Researcher: A tryptophan on a strand, beside valines and an acidic helix, marks this site on a DUF3052 domain-containing protein from Actinomycetes.

The target: MADHESTIADTLGITEGAVVWIVGQTIEEETILDPLPEGATTLRDAEELEDGRSFDAVLIAIDDQREVAEVLDEVLPQIGSVPTAWIFLPVARPVEVVPQDVSAAVEQYGWVLGSPVRLDDTWQAYRLSQP

The starting nanobody, numbered sequentially: QVQLVESGGGLVQAGGSLRLSCAASGRSFGLYRRGWFRQAPGKERDIVAAISLLTGKRYYADSVKGRFTISRDNAKNTVYLQMNSLKPEDTAVYYCNAWRLRDTDPRLAESWGQGTQVTVSS

The two are predicted to dock like this:
């Protein structure tokens, strides 16, 4: 019997009061974290961040193999100070986005993609970090 | 292929307001940029405003800054252009378009809607 008391938000290291940036097109990325820790919030538009506040986490959904490099180009320059970052890739059969290609792409920006963490039947997450 | 439908145009007096809508349907295939362009008779289509569906980053042409606001409603797959303090110079057919982040000239994209006429009377 699998005992799973932690939430997806807990698994991703999202804590009370965190401000989380959700990057991606689909509304499902926002609900995958429910229930959020107390006081935690999500935003899609970085410009909506309150003055003087910073993001505690960023979650980046990539579901189109053809746009991996362009997504990284738009997002990675903005997240160097964000302490917690993850890339969500689909759990697919066949695979819609190739994780090895994403890993190679982030390395060209000086980032490293971690090992996968299965979130649910749709998504797996890869921690994104700077060496 | 994404299909875009513009609506909300019309005739308005100078100083008035209109809100344009651009509803998207069909497959987008990484078309993360949305934007509004306008074309007056005998002129090229010029960019008015754009938004990234990925990050929410917004762009405005100098001629509309402070008067126009681009926004989105992800649940409706729709992008809006709120046009305030309209001037006769804003008279044009307004088109929305969808393009990739890497496209350097979005006017070459083939995802244009049919356009909606905005006429601002003096």
């Amino acid at each position: 019997m699998a005992d799973h008391e932690s939430t997806i938000a807990d698994t991703l290291g999202i804590t009370e009061g965190a401000v989380v940036w959700i990057v991606g097109q689909t509304i499902e990325e926002e609900t995958i974290l429910d229930p959020l820790p107390e006081g935690a919030t999500t935003l899609r538009d970085a410009e909506e961040l309150e003055d003087g506040r910073s993001f505690d986490a960023v979650l980046i959904a990539i579901d189109d193999q053809r746009e991996v490099a362009e997504v990284l180009d738009e997002v990675l320059p903005q997240i160097g100070s964000v302490p917690t970052a993850w890339i969500f890739l689909p759990v697919a059969r066949p695979v819609e986005v190739v994780p090895q290609d994403v890993s190679a792409a982030v390395e060209q920006y000086g980032w490293v993609l971690g090992s996968p963490v299965r979130l649910d039947d749709t998504w797996q997450a890869y921690r994104l970090s700077q060496p | 292929q994404v299909q875009l439908v513009e609506s909300g145009g019309g005739l308005v007096q100078a100083g008035g307001s209109l809100r344009l809508s651009c509803a998207a349907s069909g497959r987008s295939f990484g078309l993360y940029r949305r934007g509004w362009f306008r074309q007056a008779p005998g002129k090229e289509r010029d960019i008015v405003a754009a938004i990234s569906l990925l990050t929410g980053k917004r762009y405005y042409a100098d001629s509309v800054k402070g008067r126009f606001t681009i926004s989105r409603d992800n649940a409706k797959n729709t992008v809006y252009l709120q046009m305030n303090s309209l001037k006769p110079e804003d008279t044009a057919v307004y088109y929305c378009n969808a393009w990739r982040l890497r496209d350097t000239d979005p006017r070459l994209a083939e995802s244009w809607g049919q356009g909606t006429q905005v006429t601002v009377s003096s």

Modeller: The structures and the effect of every change come from prediction, with no laboratory measurement. Each mutant is built on, and compared with, the best design so far, the incumbent.

Researcher: Is L54R with T55I, in CDR2, a gain-of-affinity pair?

Modeller: No, predicted affinity falls. The binder's L54 lies against target V23, V71 and E74, while its T55 touches W21 and hydrogen-bonds to E74 and the A46 backbone. The mutant cannot be placed reliably. Charge among valines may be costly, as may losing threonine's hydroxyl.

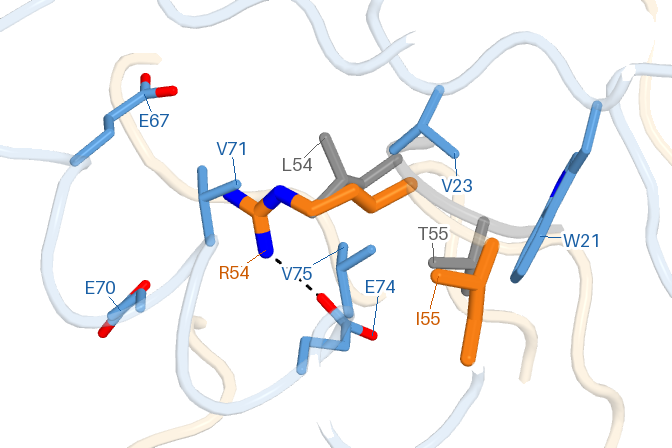
L54R and T55I near target W21, V23, V71 and E74, with old side chains gray, new ones orange and target residues blue. Here and below, any dashes link polar atoms that lie close in one sampled model; the text counts only contacts that most of the models share.

Researcher: Does T55L with R58K, also in CDR2, give better affinity than the incumbent?

Modeller: No, poorer predicted affinity, and again an uncertain placement. Leucine lacks the hydroxyl, and lysine may not reproduce the salt bridges from binder R58 to target D45 and E47. Either change could be responsible.

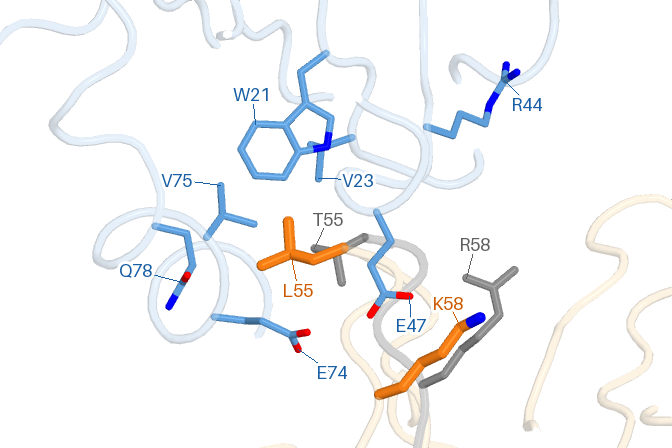
T55L and R58K with target W21, E47 and E74.

Researcher: Does R100Y with A109G, in CDR3, weaken binding?

Modeller: No, it is predicted to strengthen it, and both changes are kept. Binder R100 only grazes target R66, a like charge, whereas Y100 rests against E67. Removing that repulsion plausibly helps, although binder F29 loses R66. Position 109 has no lasting target contact either way.

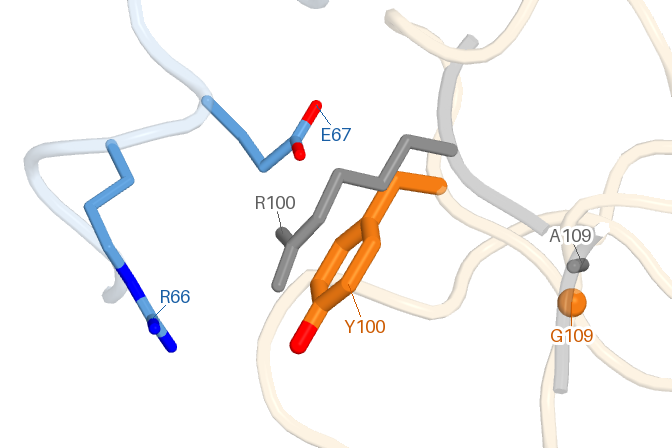
R100Y and A109G with target R66 and E67.

Researcher: Is Y32H in CDR1 with R102Y in CDR3 a gain?

Modeller: No, it reduces modelled affinity. Binder Y32 touches target Q25 and E67 and hydrogen-bonds to D63; histidine only hydrogen-bonds to E67. Tyrosine at 102 bonds to target R66 but gives up arginine's salt bridge with E67 and contact with E70. Either loss could matter.

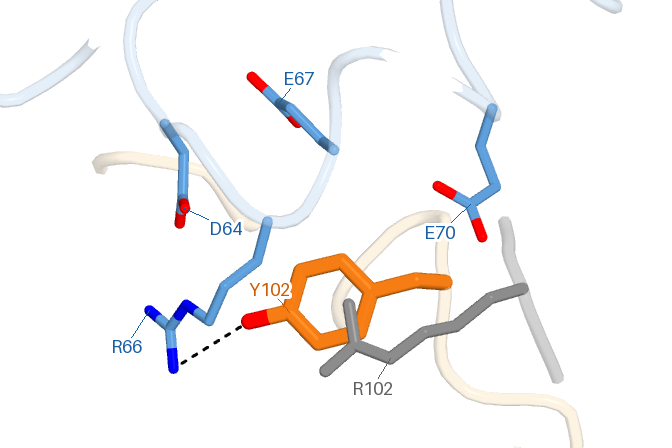
R102Y with target R66, E67 and E70.

Researcher: Does G56Y with K57N, in CDR2, bind better than the incumbent?

Modeller: Yes, predicted affinity is better, and both carry forward. The old residues hardly reach the target. Now Y56 lies against the target's loop residues R44 and D45, and N57 hydrogen-bonds to Q78. These additions seem to outweigh lost links, including salt bridges from binder R33 to E74 and binder R72 to D45.

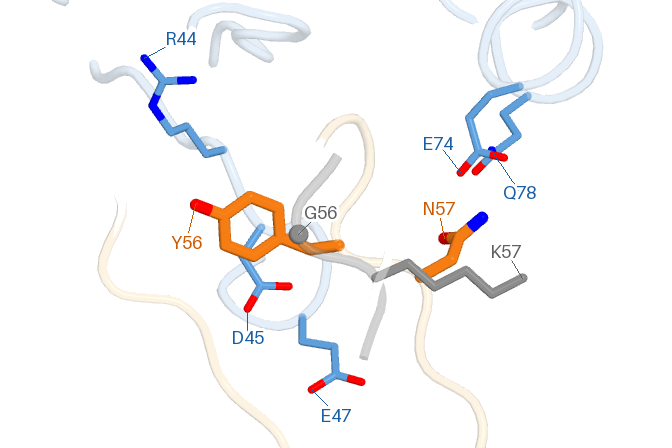
G56Y and K57N with target R44, D45 and Q78.

Researcher: Does R33K in CDR1 with L101R in CDR3 weaken binding?

Modeller: No, modelled binding looks unaffected, so the incumbent stays. Binder R33 only brushes target E74, and lysine makes no stable contact. Arginine at 101 keeps leucine's backbone hydrogen bond to E70 and contact with E74, and reaches D73, but forms no salt bridge despite the surrounding acids.

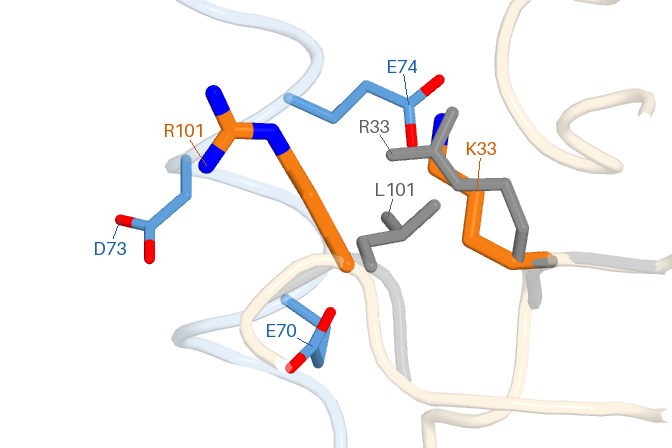
L101R and R33K with target E70, D73 and E74.

Researcher: Is G30H in CDR1 with L54Y in CDR2 a gain?

Modeller: No, predicted affinity is essentially unchanged, so neither is kept. Histidine reaches target D63 and D64, where glycine offered little. Tyrosine keeps leucine's contact with V71, gives up E74, adds V23 and bonds to the backbones of G24 and A61. However, the nanobody shifts and its Y32 leaves target E67, so gains and losses may cancel.

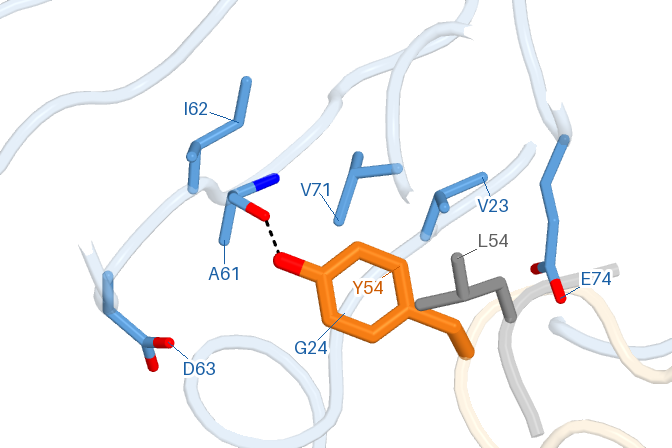
L54Y with target V23, G24, A61 and V71.

Researcher: Does R58H in CDR2 with L101R in CDR3 bind better than the incumbent?

Modeller: No, predicted affinity is far poorer. Histidine, short and mostly neutral, replaces arginine's salt bridges to target D45 and E47 with a hydrogen bond to E47. Binder R101 behaves as it does in the neutral mutant with R33K, so suspicion falls on R58H, though it is not isolated.

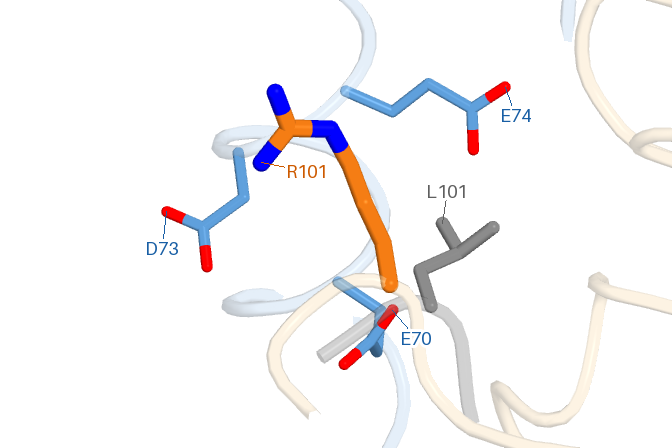
L101R with target E70, D73 and E74.

Researcher: Does Y32R in CDR1 with L54F in CDR2 weaken binding?

Modeller: Yes, severely, in the prediction. In the incumbent, Y32 lies against and hydrogen-bonds to target E67, and L54 meets V71 and E74. The mutant has no trustworthy pose to explain the drop. Since tyrosine is tolerated at 54 alongside G30H, ring size alone seems an unlikely cause.

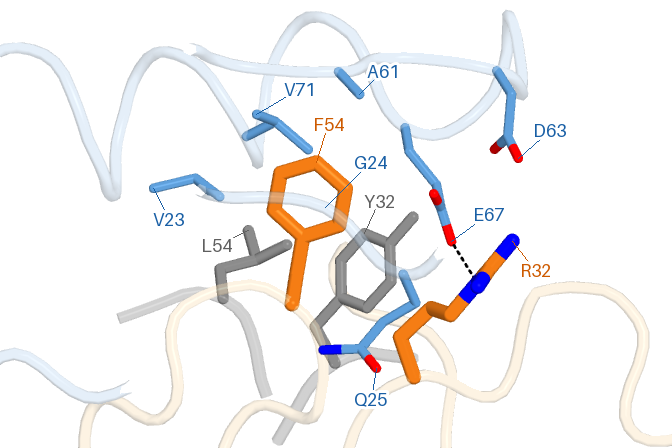
L54F and Y32R with target V23, E67 and V71.

Researcher: Is T55L alone, in CDR2, a gain-of-affinity change?

Modeller: Yes, predicted affinity improves, and this becomes the incumbent. Leucine gives up threonine's hydrogen bond to target E74 and contact with Q78, but spreads over W21, V23, E74 and V75. Covering this largely hydrophobic patch apparently repays the lost polar bonds. The nanobody also shifts, bringing its R27, S28 and F29 to target P94, Q25 and T26. The earlier loss with T55L may therefore reflect R58K or the different background.

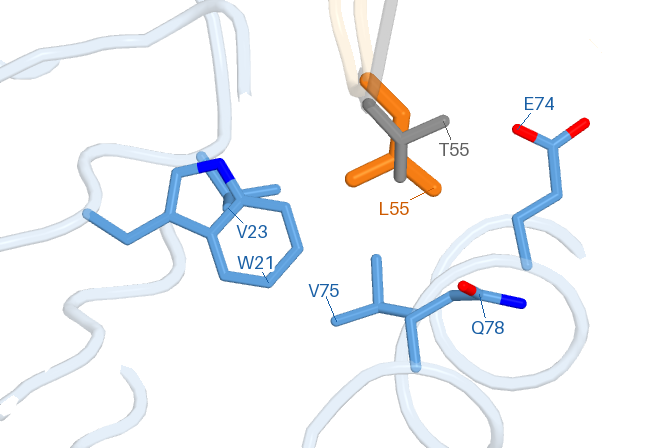
T55L with target W21, V23, E74 and V75.

Researcher: Does reverting CDR3 with Y100R give better affinity than the incumbent?

Modeller: No, far poorer predicted affinity. Tyrosine now hydrogen-bonds to target R66 and lies against R66 and E67, while arginine meets only E70. The pose moves, and CDR1 loses P94, Q25 and T26. This single change shows the tyrosine matters, probably because a neutral ring suits neighbours of opposite charges.

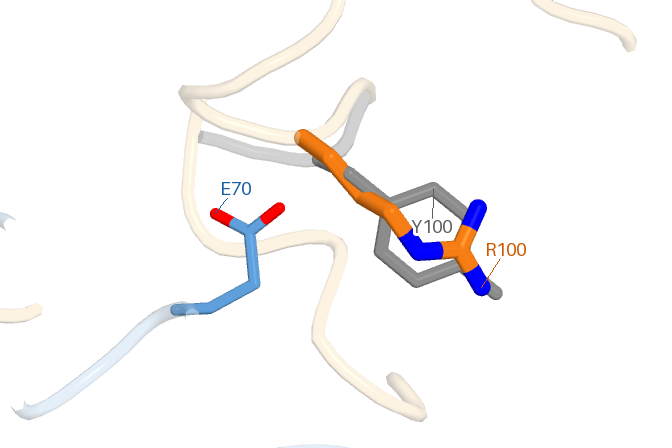
Y100R with target E70, the old binder laid onto the new pose.

Researcher: Does Y56S, in CDR2, weaken binding?

Modeller: Yes, the predicted loss is large. Serine still touches target D45 but no longer reaches R44. The nanobody shifts, and CDR1 trades P94, Q25 and T26 for D64 and R66. The broad ring probably braces the whole arrangement.

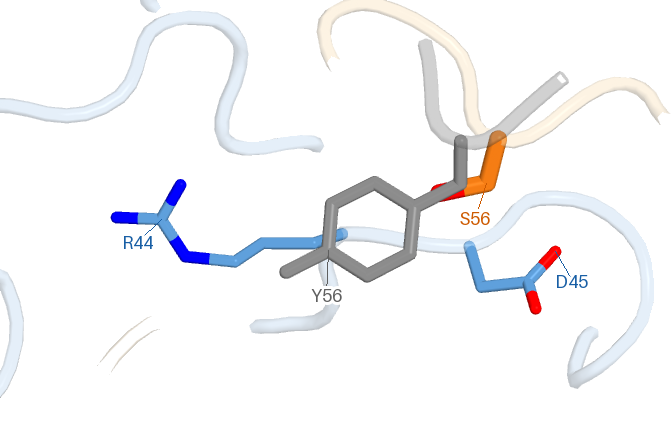
Y56S with target R44 and D45.

Researcher: Is F29L in CDR1 with L54G in CDR2 a gain?

Modeller: No, predicted affinity drops sharply, and the mutant finds no dependable placement. Binder F29 covers target T26 and D63, and L54 covers V23, V71, E74 and V75. Glycine would leave that valine patch bare, a likely cost, but the smaller residue at 29 may contribute.

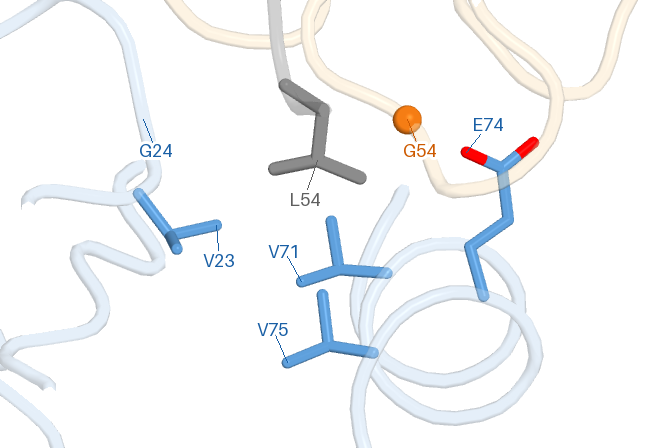
L54G with target V23, V71, E74 and V75, the mutant laid onto the incumbent's pose.

Researcher: Does L55V in CDR2 with R102Y in CDR3 bind better than the incumbent?

Modeller: No, modelled affinity is much poorer. The shorter valine keeps target W21 and E74 but misses V23 and V75. Tyrosine again bonds to R66 at the expense of the E67 salt bridge and E70 contact. Both changes plausibly hurt.

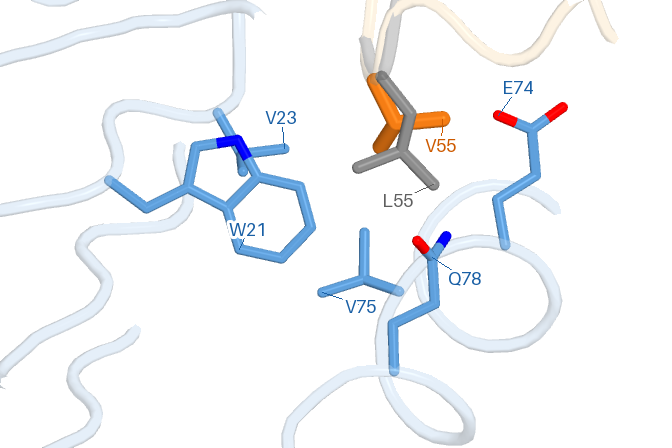
L55V with target W21, V23, E74 and V75.

Researcher: Does L55V in CDR2 with Y100R in CDR3 weaken binding?

Modeller: Yes, heavily, by prediction, and the pose is unresolved. The mutant shortens the leucine over target W21, V23 and V75 and removes the ring against R66 and E67. Y100R is already very costly alone, so this says little about valine.

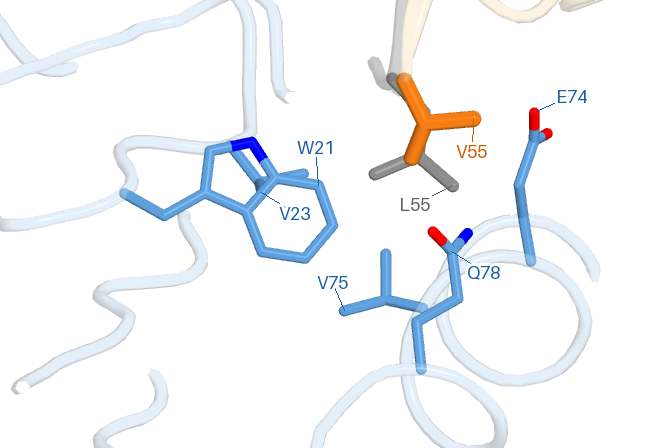
L55V with target W21, V23, V75 and Q78.

Researcher: Which design is best overall?

Modeller: The incumbent carrying T55L, G56Y, K57N, R100Y and A109G. Its predicted binding is far better than the start's, though the modelled interface is only moderately certain.

Its sequence: QVQLVESGGGLVQAGGSLRLSCAASGRSFGLYRRGWFRQAPGKERDIVAAISLLLYNRYYADSVKGRFTISRDNAKNTVYLQMNSLKPEDTAVYYCNAWYLRDTDPRLGESWGQGTQVTVSS

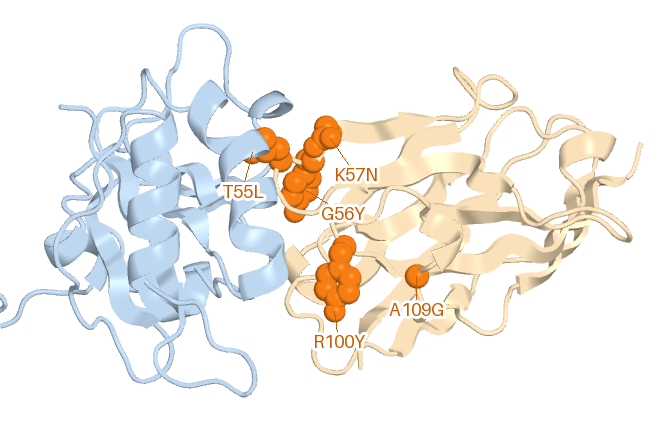
The final complex, with the target pale blue, the binder pale orange and side chains that differ from the start as orange spheres.

Researcher: What does this target want from a binder?

Modeller: The predictions favor leucines at binder positions 54 and 55 over the target's W21, V23, V71 and V75, with tyrosine at 56 against R44 and D45 and at 100 against R66 and E67. Single changes support 55, 56 and 100 directly. Paired changes suggest keeping R58 for target D45, R102 for E67, and aromatic F29 and Y32 by the loops around T26 and D63. Binder positions 33 and 101 look more tolerant, and the value of N57 and G109 is unresolved.

The predictions argue against shrinking the side chains at 54 to 56, returning arginine to 100, or adding positive charge simply because the site is acidic.